A binder for this anti-sigma factor antagonist from Mycobacteriales faces a mixed chemical problem. The site spans helices and loops where nonpolar side chains lie among charged residues and exposed backbone groups. Covering such a surface displaces water, so polar groups buried along the way need new partners.

Target sequence, possibly a single domain of the protein: MKADSFEPVVVDDDQDASPAGRALALISTRRDQLTILTAHGSIDLLTVPRLGAAVLEAASGQPRGLIIDLTATDFLASSGIAALLAARDTITPSGRFGLVGDHPAITRPLQMTGFDRTLALYATLADAFAAMTQD

Starting minibinder, 87 residues: PSRIEIIKRIRRRFKEYMKEHKMTEQDLFRFLKKKDIKAAFIFLDFMQILDRYDGNKIDDDEAEDLVKEYESFPSFKDEDEFFKLLQ

Folding the sequences together gives this model.
Amino acid sequence: MKADSFEPVVVDDDQDASPAGRALALISTRRDQLTILTAHGSIDLLTVPRLGAAVLEAASGQPRGLIIDLTATDFLASSGIAALLAARDTITPSGRFGLVGDHPAITRPLQMTGFDRTLALYATLADAFAAMTQD
Amino acid sequence: PSRIEIIKRIRRRFKEYMKEHKMTEQDLFRFLKKKDIKAAFIFLDFMQILDRYDGNKIDDDEAEDLVKEYESFPSFKDEDEFFKLLQ
Repeated sequence: MKADSFEPVVVDDDQDASPAGRALALISTRRDQLTILTAHGSIDLLTVPRLGAAVLEAASGQPRGLIIDLTATDFLASSGIAALLAARDTITPSGRFGLVGDHPAITRPLQMTGFDRTLALYATLADAFAAMTQD
Repeated sequence: PSRIEIIKRIRRRFKEYMKEHKMTEQDLFRFLKKKDIKAAFIFLDFMQILDRYDGNKIDDDEAEDLVKEYESFPSFKDEDEFFKLLQ
């Protein structure tokens, strides 16, 4: 019954075809030339286009780096992993790319596929920020 | 049987295969990927769905809705299609 908990989210929510309460809400913030996309909910076949659109918008601003914060993401399907790889390819080499997530819904699928080493995965946003703002 | 019960049977059979052949989950994923790349990724997604279901983070209806998204993939139709990948 917690769909209302996402109503304050800045991200466009005109796509509501998700069955049974699965949704993706994205919050974009900026700090020190980095864009941080915070993802709430599920990254799956139905929501991946919304993530892709947010990445393209973030990339158009030519940030020094993009962090996708998956701390509040409760499901990462294989299509989501593909979208994260595409996001990295969109930002690099001109910018830096990183992920944040420390819970099994994120770490397990990335580790099982071996993409945890290919995608820069940090345990915390602070760790990602420290690594991506170094000279 | 329900879609969830079919996926549980798939998980059990593949875990038995892993134990018999001393494979990690990553080894199994690579093995399946060589046979059928779509099936390998569908299997990964099913394992994540079952983890949430077993942990009571989603109910029967939510689990069925998630699995329903894979109905259009030919290799999903029944557990026998997945078991052919082990041969």

All structures and changes in binding described here are computed, and none has been checked by experiment. Each design is made from, and compared with, the best one so far, called the template.

## Design 1: D45S

D45S, in binder helix 3, is predicted to weaken binding greatly. Asp45 lies against target Ala77 and Ser78 and hydrogen-bonds to both the backbone and side chain of Ser78. The variant has no reliable pose, but a shorter, uncharged serine probably cannot reproduce this arrangement.

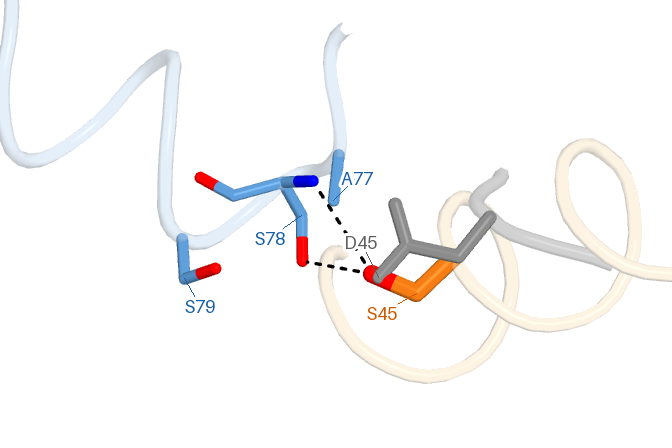
D45S beside target Ala77, Ser78 and Ser79, with the old side chain gray, the new one orange and target residues blue. Only one of the repeated predictions is pictured each time, with dashes for its possible hydrogen bonds; the description keeps to bonds found in a majority of the models.

## Design 2: E25K, E69L

Together, E25K and E69L are predicted to weaken binding sharply. Binder Glu25 in helix 2 forms a salt bridge with target Arg108, and binder Glu69 in helix 4 forms one with target Arg22. Neither replacement can pair with arginine, and lysine may repel it. The binder's placement is uncertain, and the two effects cannot be separated.

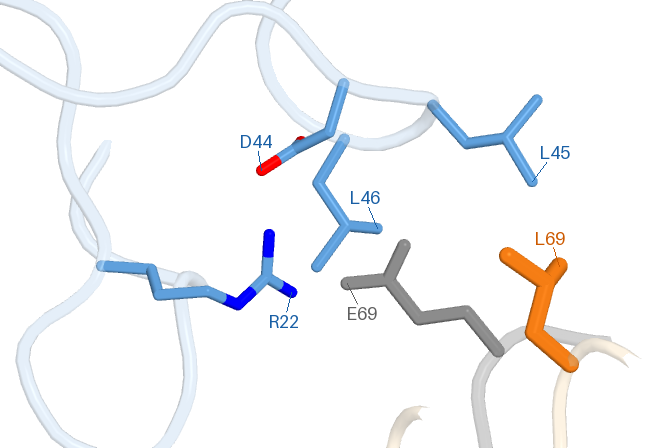
E69L overlaid on the template's pose, near target Arg22, Asp44, Leu45 and Leu46.

## Design 3: E25L, F29Y, F41L, L44D

The combination of E25L, F29Y, F41L and L44D is predicted to weaken binding severely. Binder Phe29 in helix 2 touches target Thr113, while binder Phe41 and Leu44 in helix 3 touch target Ser78 and Met112, respectively. No dependable pose emerges. Plausible costs include losing the binder's Glu25 salt bridge and placing a carboxylate against methionine.

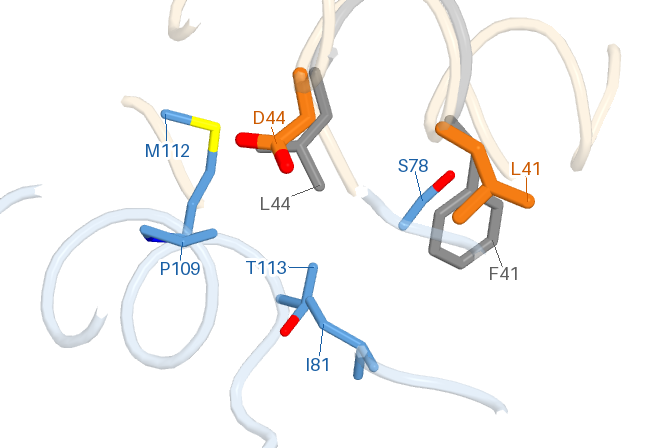
L44D and F41L overlaid on the template's pose, with target Ser78, Ile81, Pro109 and Met112.

## Design 4: E25R, F41L, D45N, L66Y

Introducing E25R, F41L, D45N and L66Y is predicted to weaken binding greatly. The binder loses the acids facing target Arg108 and Ser78, shrinks Phe41, and enlarges Leu66, a helix 4 residue resting on target Arg22. The lost charges are reasonable suspects, although the modeled complex is too uncertain to confirm this.

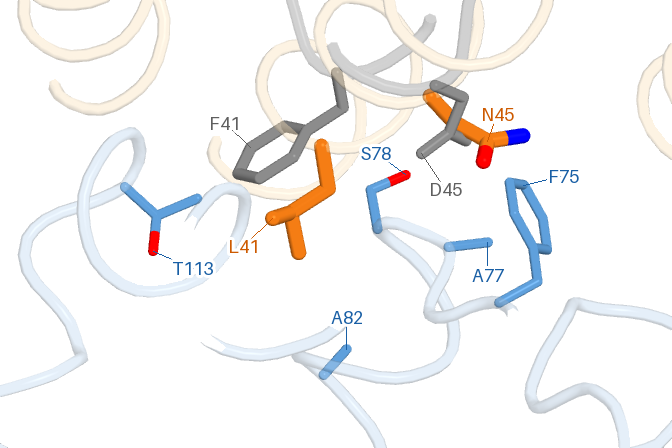
F41L and D45N with target Phe75, Ala77, Ser78 and Thr113.

## Design 5: E25R

On its own, E25R is predicted to weaken binding. Binder Glu25 touches target Met112 as well as pairing with target Arg108. The variant cannot be placed reliably, but reversing the charge probably turns an attraction into a repulsion.

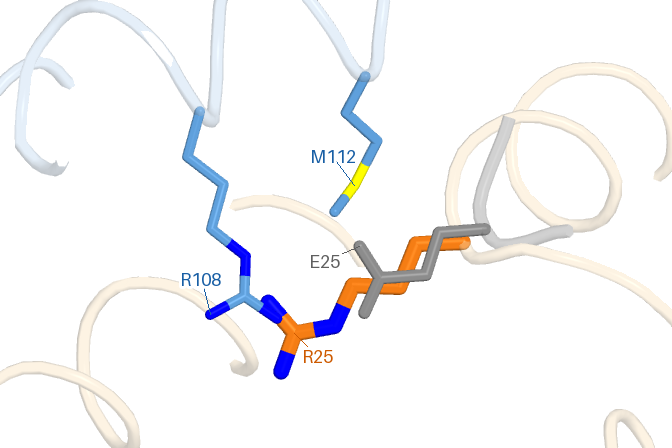
E25R overlaid on the template's pose, beside target Arg108 and Met112.

## Design 6: Q26L, Q48W, D51E, R52F

Q26L in helix 2, joined by Q48W, D51E and R52F in helix 3, is predicted to weaken binding markedly. Binder Gln26 touches target Met112, and binder Asp51 pairs with target Arg108. The binder's Gln48 and Arg52 hydrogen-bond to the target backbone at Leu76 and Asp74, respectively. Bulky rings may forfeit those bonds, though no trustworthy pose shows it.

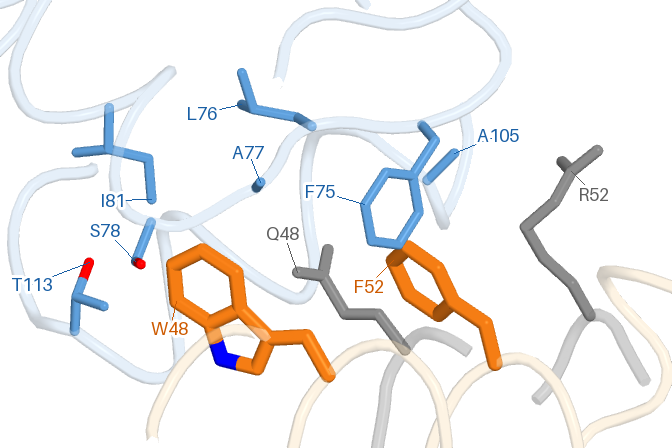
Q48W and R52F near target Phe75, Leu76, Ala77 and Ser78.

## Design 7: E25A, D45E, D51E, E62P

The set E25A, D45E, D51E and E62P is predicted to weaken binding greatly. It removes one acid facing target Arg108, lengthens the other, and lengthens the acid bonded to target Ser78. Binder Glu62 has no steady target contact, but proline could distort helix 4. With the pose unresolved, no single cause stands out.

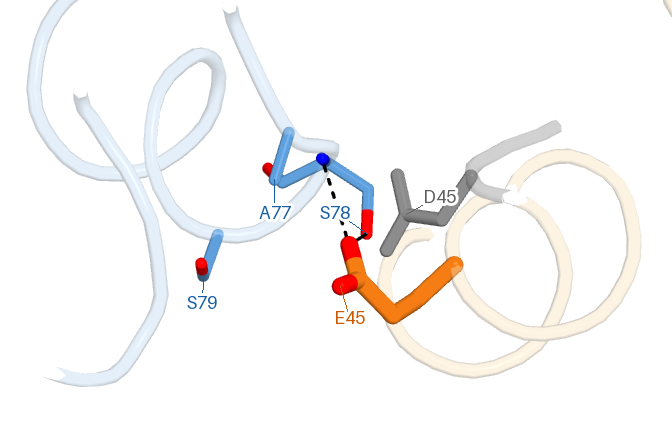
D45E beside target Ala77, Ser78 and Ser79.

## Design 8: L44W

L44W is predicted to weaken binding. Binder Leu44 rests against target Met112, and tryptophan keeps that contact while also reaching target Arg108. The contacts alone do not explain the loss, although the large ring might crowd an arginine already engaged in salt bridges.

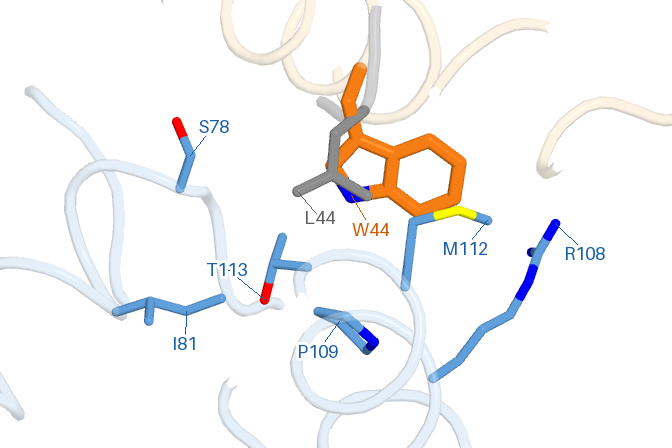
L44W among target Ser78, Arg108, Pro109 and Met112.

## Design 9: E25D, Q26H, F29V, F41Y

Combining E25D, Q26H, F29V and F41Y is predicted to weaken binding. The first three reshape the face of helix 2 that meets target Arg108, Met112 and Thr113, while the last adds a hydroxyl near target Ser78. Shorter side chains at binder positions 25 and 29 may fall short of their partners, but the new geometry is uncertain.

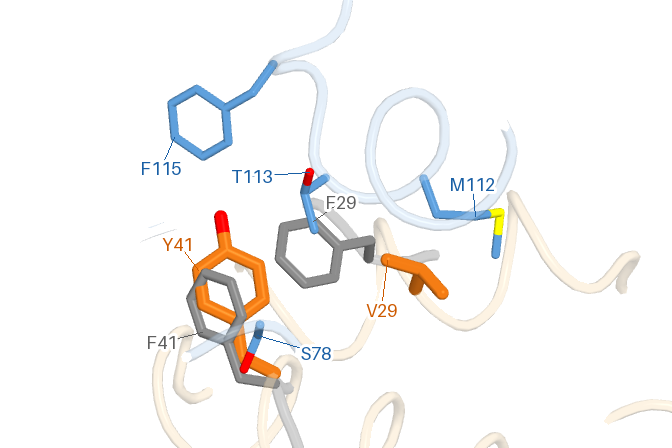
F41Y and F29V with target Ser78, Met112, Thr113 and Phe115.

## Design 10: Q26S

Q26S is predicted to leave binding essentially unchanged, and the starting design remains the template. Where glutamine lies against target Met112, serine only grazes that residue and target Gln111. Binder Phe41 gains a contact with target Phe115, which may offset the loss, or the glutamine may simply contribute little.

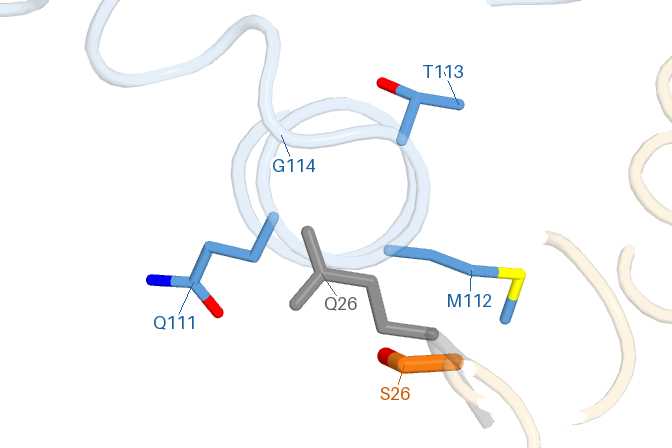
Q26S near target Gln111, Met112, Thr113 and Gly114.

## Design 11: F41N

F41N is predicted to strengthen binding, and this design becomes the template. Both side chains touch target Ser78, but a small amide may suit that polar neighbor better than a phenyl ring. Helix 3 also appears to sit more snugly: binder Phe43 now meets target Met112, and binder Leu44 adds contacts with target Ser78 and Pro109.

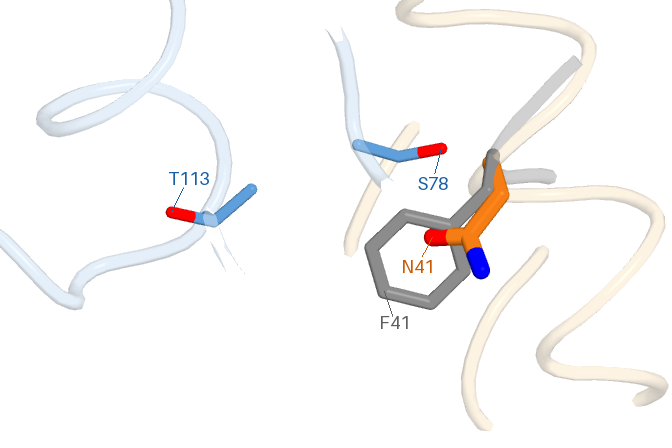
F41N with target Ser78 and Thr113.

## Design 12: Q48L, E69L, F73Y, D78N

Adding Q48L, E69L, F73Y and D78N is predicted to strengthen binding, so all four join F41N in the template. Binder Leu48 gives up glutamine's hydrogen bond to the target Leu76 backbone, keeps contact with target Phe75 and Pro109, and adds target Arg108. Binder Glu69, which by now lacks its salt bridge, lies against target Leu45 and Leu46, as does its replacement.

In the binder's loop, Tyr73 brushes target Leu45 and Asn78 has no steady partner. Elsewhere, binder Phe29 loses a contact with target Met112. Better nonpolar matching by the two leucines is a plausible explanation, but no mutation is isolated. E69L also appears in design 2, suggesting that the loss there reflects E25K or the different template.

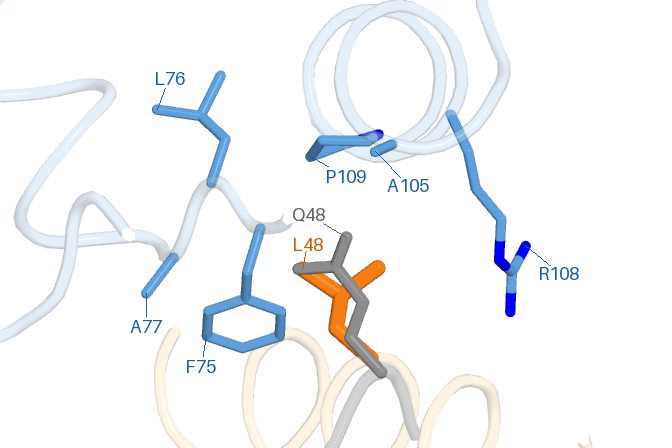
Q48L among target Phe75, Leu76, Arg108 and Pro109.

## Design 13: Y70F

Removing a hydroxyl from helix 4 with Y70F is predicted to weaken binding. Binder Tyr70 leans on target Leu45, whereas phenylalanine makes no lasting target contact. The hydroxyl may supply reach or help orient the ring.

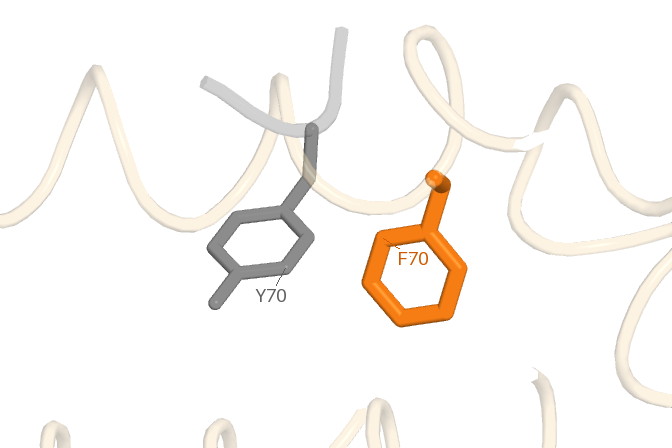
Y70F, with the template overlaid on the new pose and no target residue close enough to draw.

## Design 14: Q26I, D51N, E62N, L66F

As a group, Q26I, D51N, E62N and L66F are predicted to weaken binding. Binder Ile26 still touches target Met112 but lacks the hydrogen bond that Gln26 now makes to the target Gln111 backbone. Binder positions 51 and 62 lose salt bridges to target Arg108 and Arg22, respectively, and position 66 loses contact with target Asp44. The pose shifts and further contacts disappear, so the cost is probably shared.

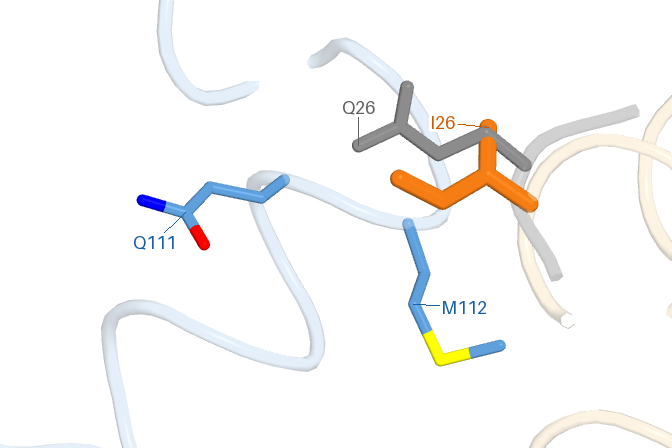
Q26I beside target Gln111 and Met112.

## Design 15: L66M, S72G

The pair L66M and S72G is predicted to strengthen binding, and both enter the template. Binder Leu66 touches target Asp44, whereas Met66 lies against target Arg22 and Phe75. A flexible, unbranched chain may fit better along the arginine and the aromatic ring. Binder loop position 72 has no steady target contact before or after, but glycine could contribute through backbone freedom.

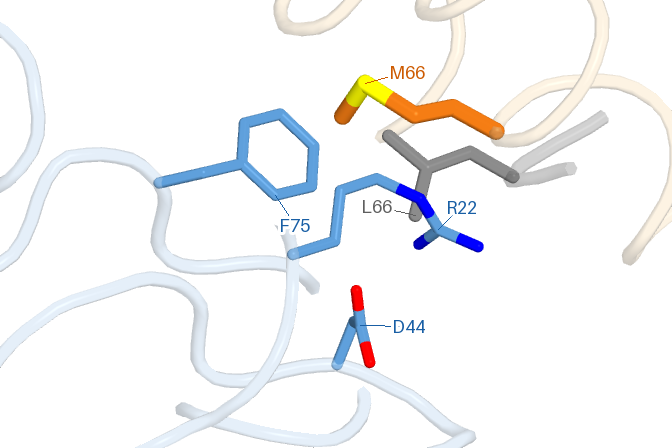
L66M with target Arg22, Asp44 and Phe75.

## Design 16: D51E

D51E adds one methylene group and is predicted to weaken binding greatly. The salt bridge to target Arg108 survives, and binder Arg52 even gains one with target Asp74. However, the pose shifts, and binder Asp45, Leu48 and Ile49 lose their respective contacts with target Ala77, Arg108 and Phe75. The longer acid seems to keep its partner at the expense of packing along helix 3.

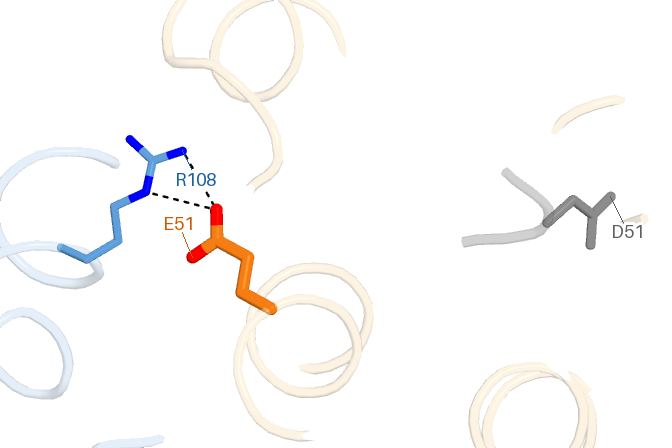
D51E beside target Arg108, with the template overlaid on the new pose.

## Design 17: D51E, E71A

Paired with E71A, D51E is again predicted to weaken binding sharply. Binder loop position 71 has no steady target partner in either form. Glu51 keeps the salt bridge, but the binder moves, and its Leu48, Arg52 and Met66 lose packing against target Arg108, Asp74 and Arg22, respectively. This supports the inference that length matters at position 51.

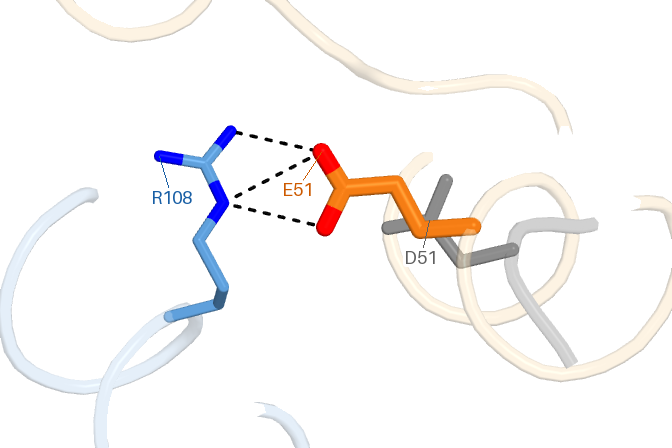
D51E with target Arg108.

## Design 18: E25M, K33L, L44Y, R52Y

E25M, K33L, L44Y and R52Y are collectively predicted to weaken binding severely. Binder Lys33 in helix 2 only skims target Phe115, but the other mutations remove an acid paired with target Arg108, enlarge a leucine nestled among target Ser78, Pro109 and Met112, and replace an arginine bonded to the target Asp74 backbone. No credible pose results, and any of these could contribute.

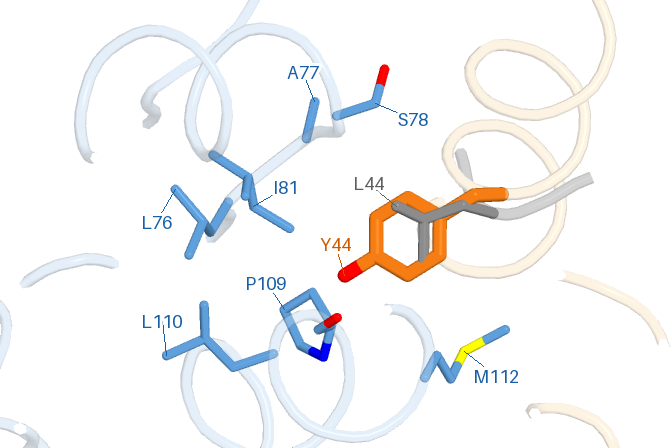
L44Y overlaid on the template's pose, among target Ser78, Ile81, Pro109 and Met112.

## What the target asks of a binder

The best design overall is design 15, which carries F41N, Q48L, L66M, E69L, S72G, F73Y and D78N. Together these are predicted to strengthen binding greatly over the start.

Final sequence: PSRIEIIKRIRRRFKEYMKEHKMTEQDLFRFLKKKDIKAANIFLDFMLILDRYDGNKIDDDEAEDMVKLYEGYPSFKNEDEFFKLLQ

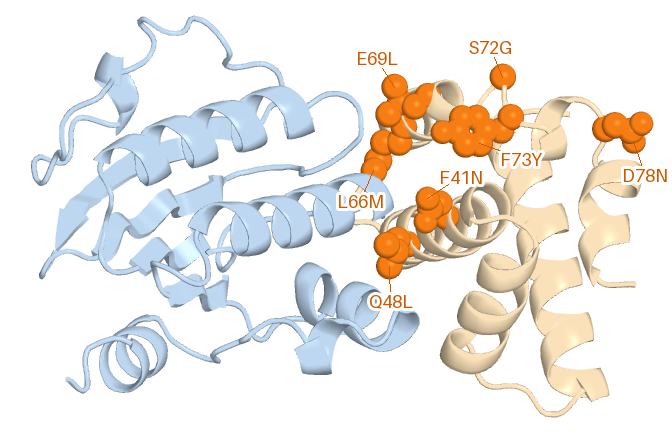
The final complex, with the target pale blue, the binder pale orange and side chains that differ from the start as orange spheres.

The predictions favor an interface centered on binder helix 3 and anchored by polar groups: Asp45 for target Ser78, Arg52 for the target Asp74 backbone, and the short Asp51, joined by Glu25 from helix 2, for target Arg108. A small polar asparagine is preferred to phenylalanine at binder position 41, and position 26 tolerates serine in the starting design.

Around these anchors, the favored designs use medium-sized nonpolar side chains: binder Leu44 against target Pro109 and Met112, binder Leu48, Ile49 and Met66 around target Phe75, and binder Leu69 against target Leu46. The evidence for positions 48, 66 and 69 comes only from combined mutations, and position 49 is untested.

In the binder, the predictions argue against a positive charge at position 25, a large ring at 44, serine at 45, a longer acid at 51 and loss of the Tyr70 hydroxyl. Even a substitution that preserves a salt bridge is disfavored when it disturbs the surrounding fit.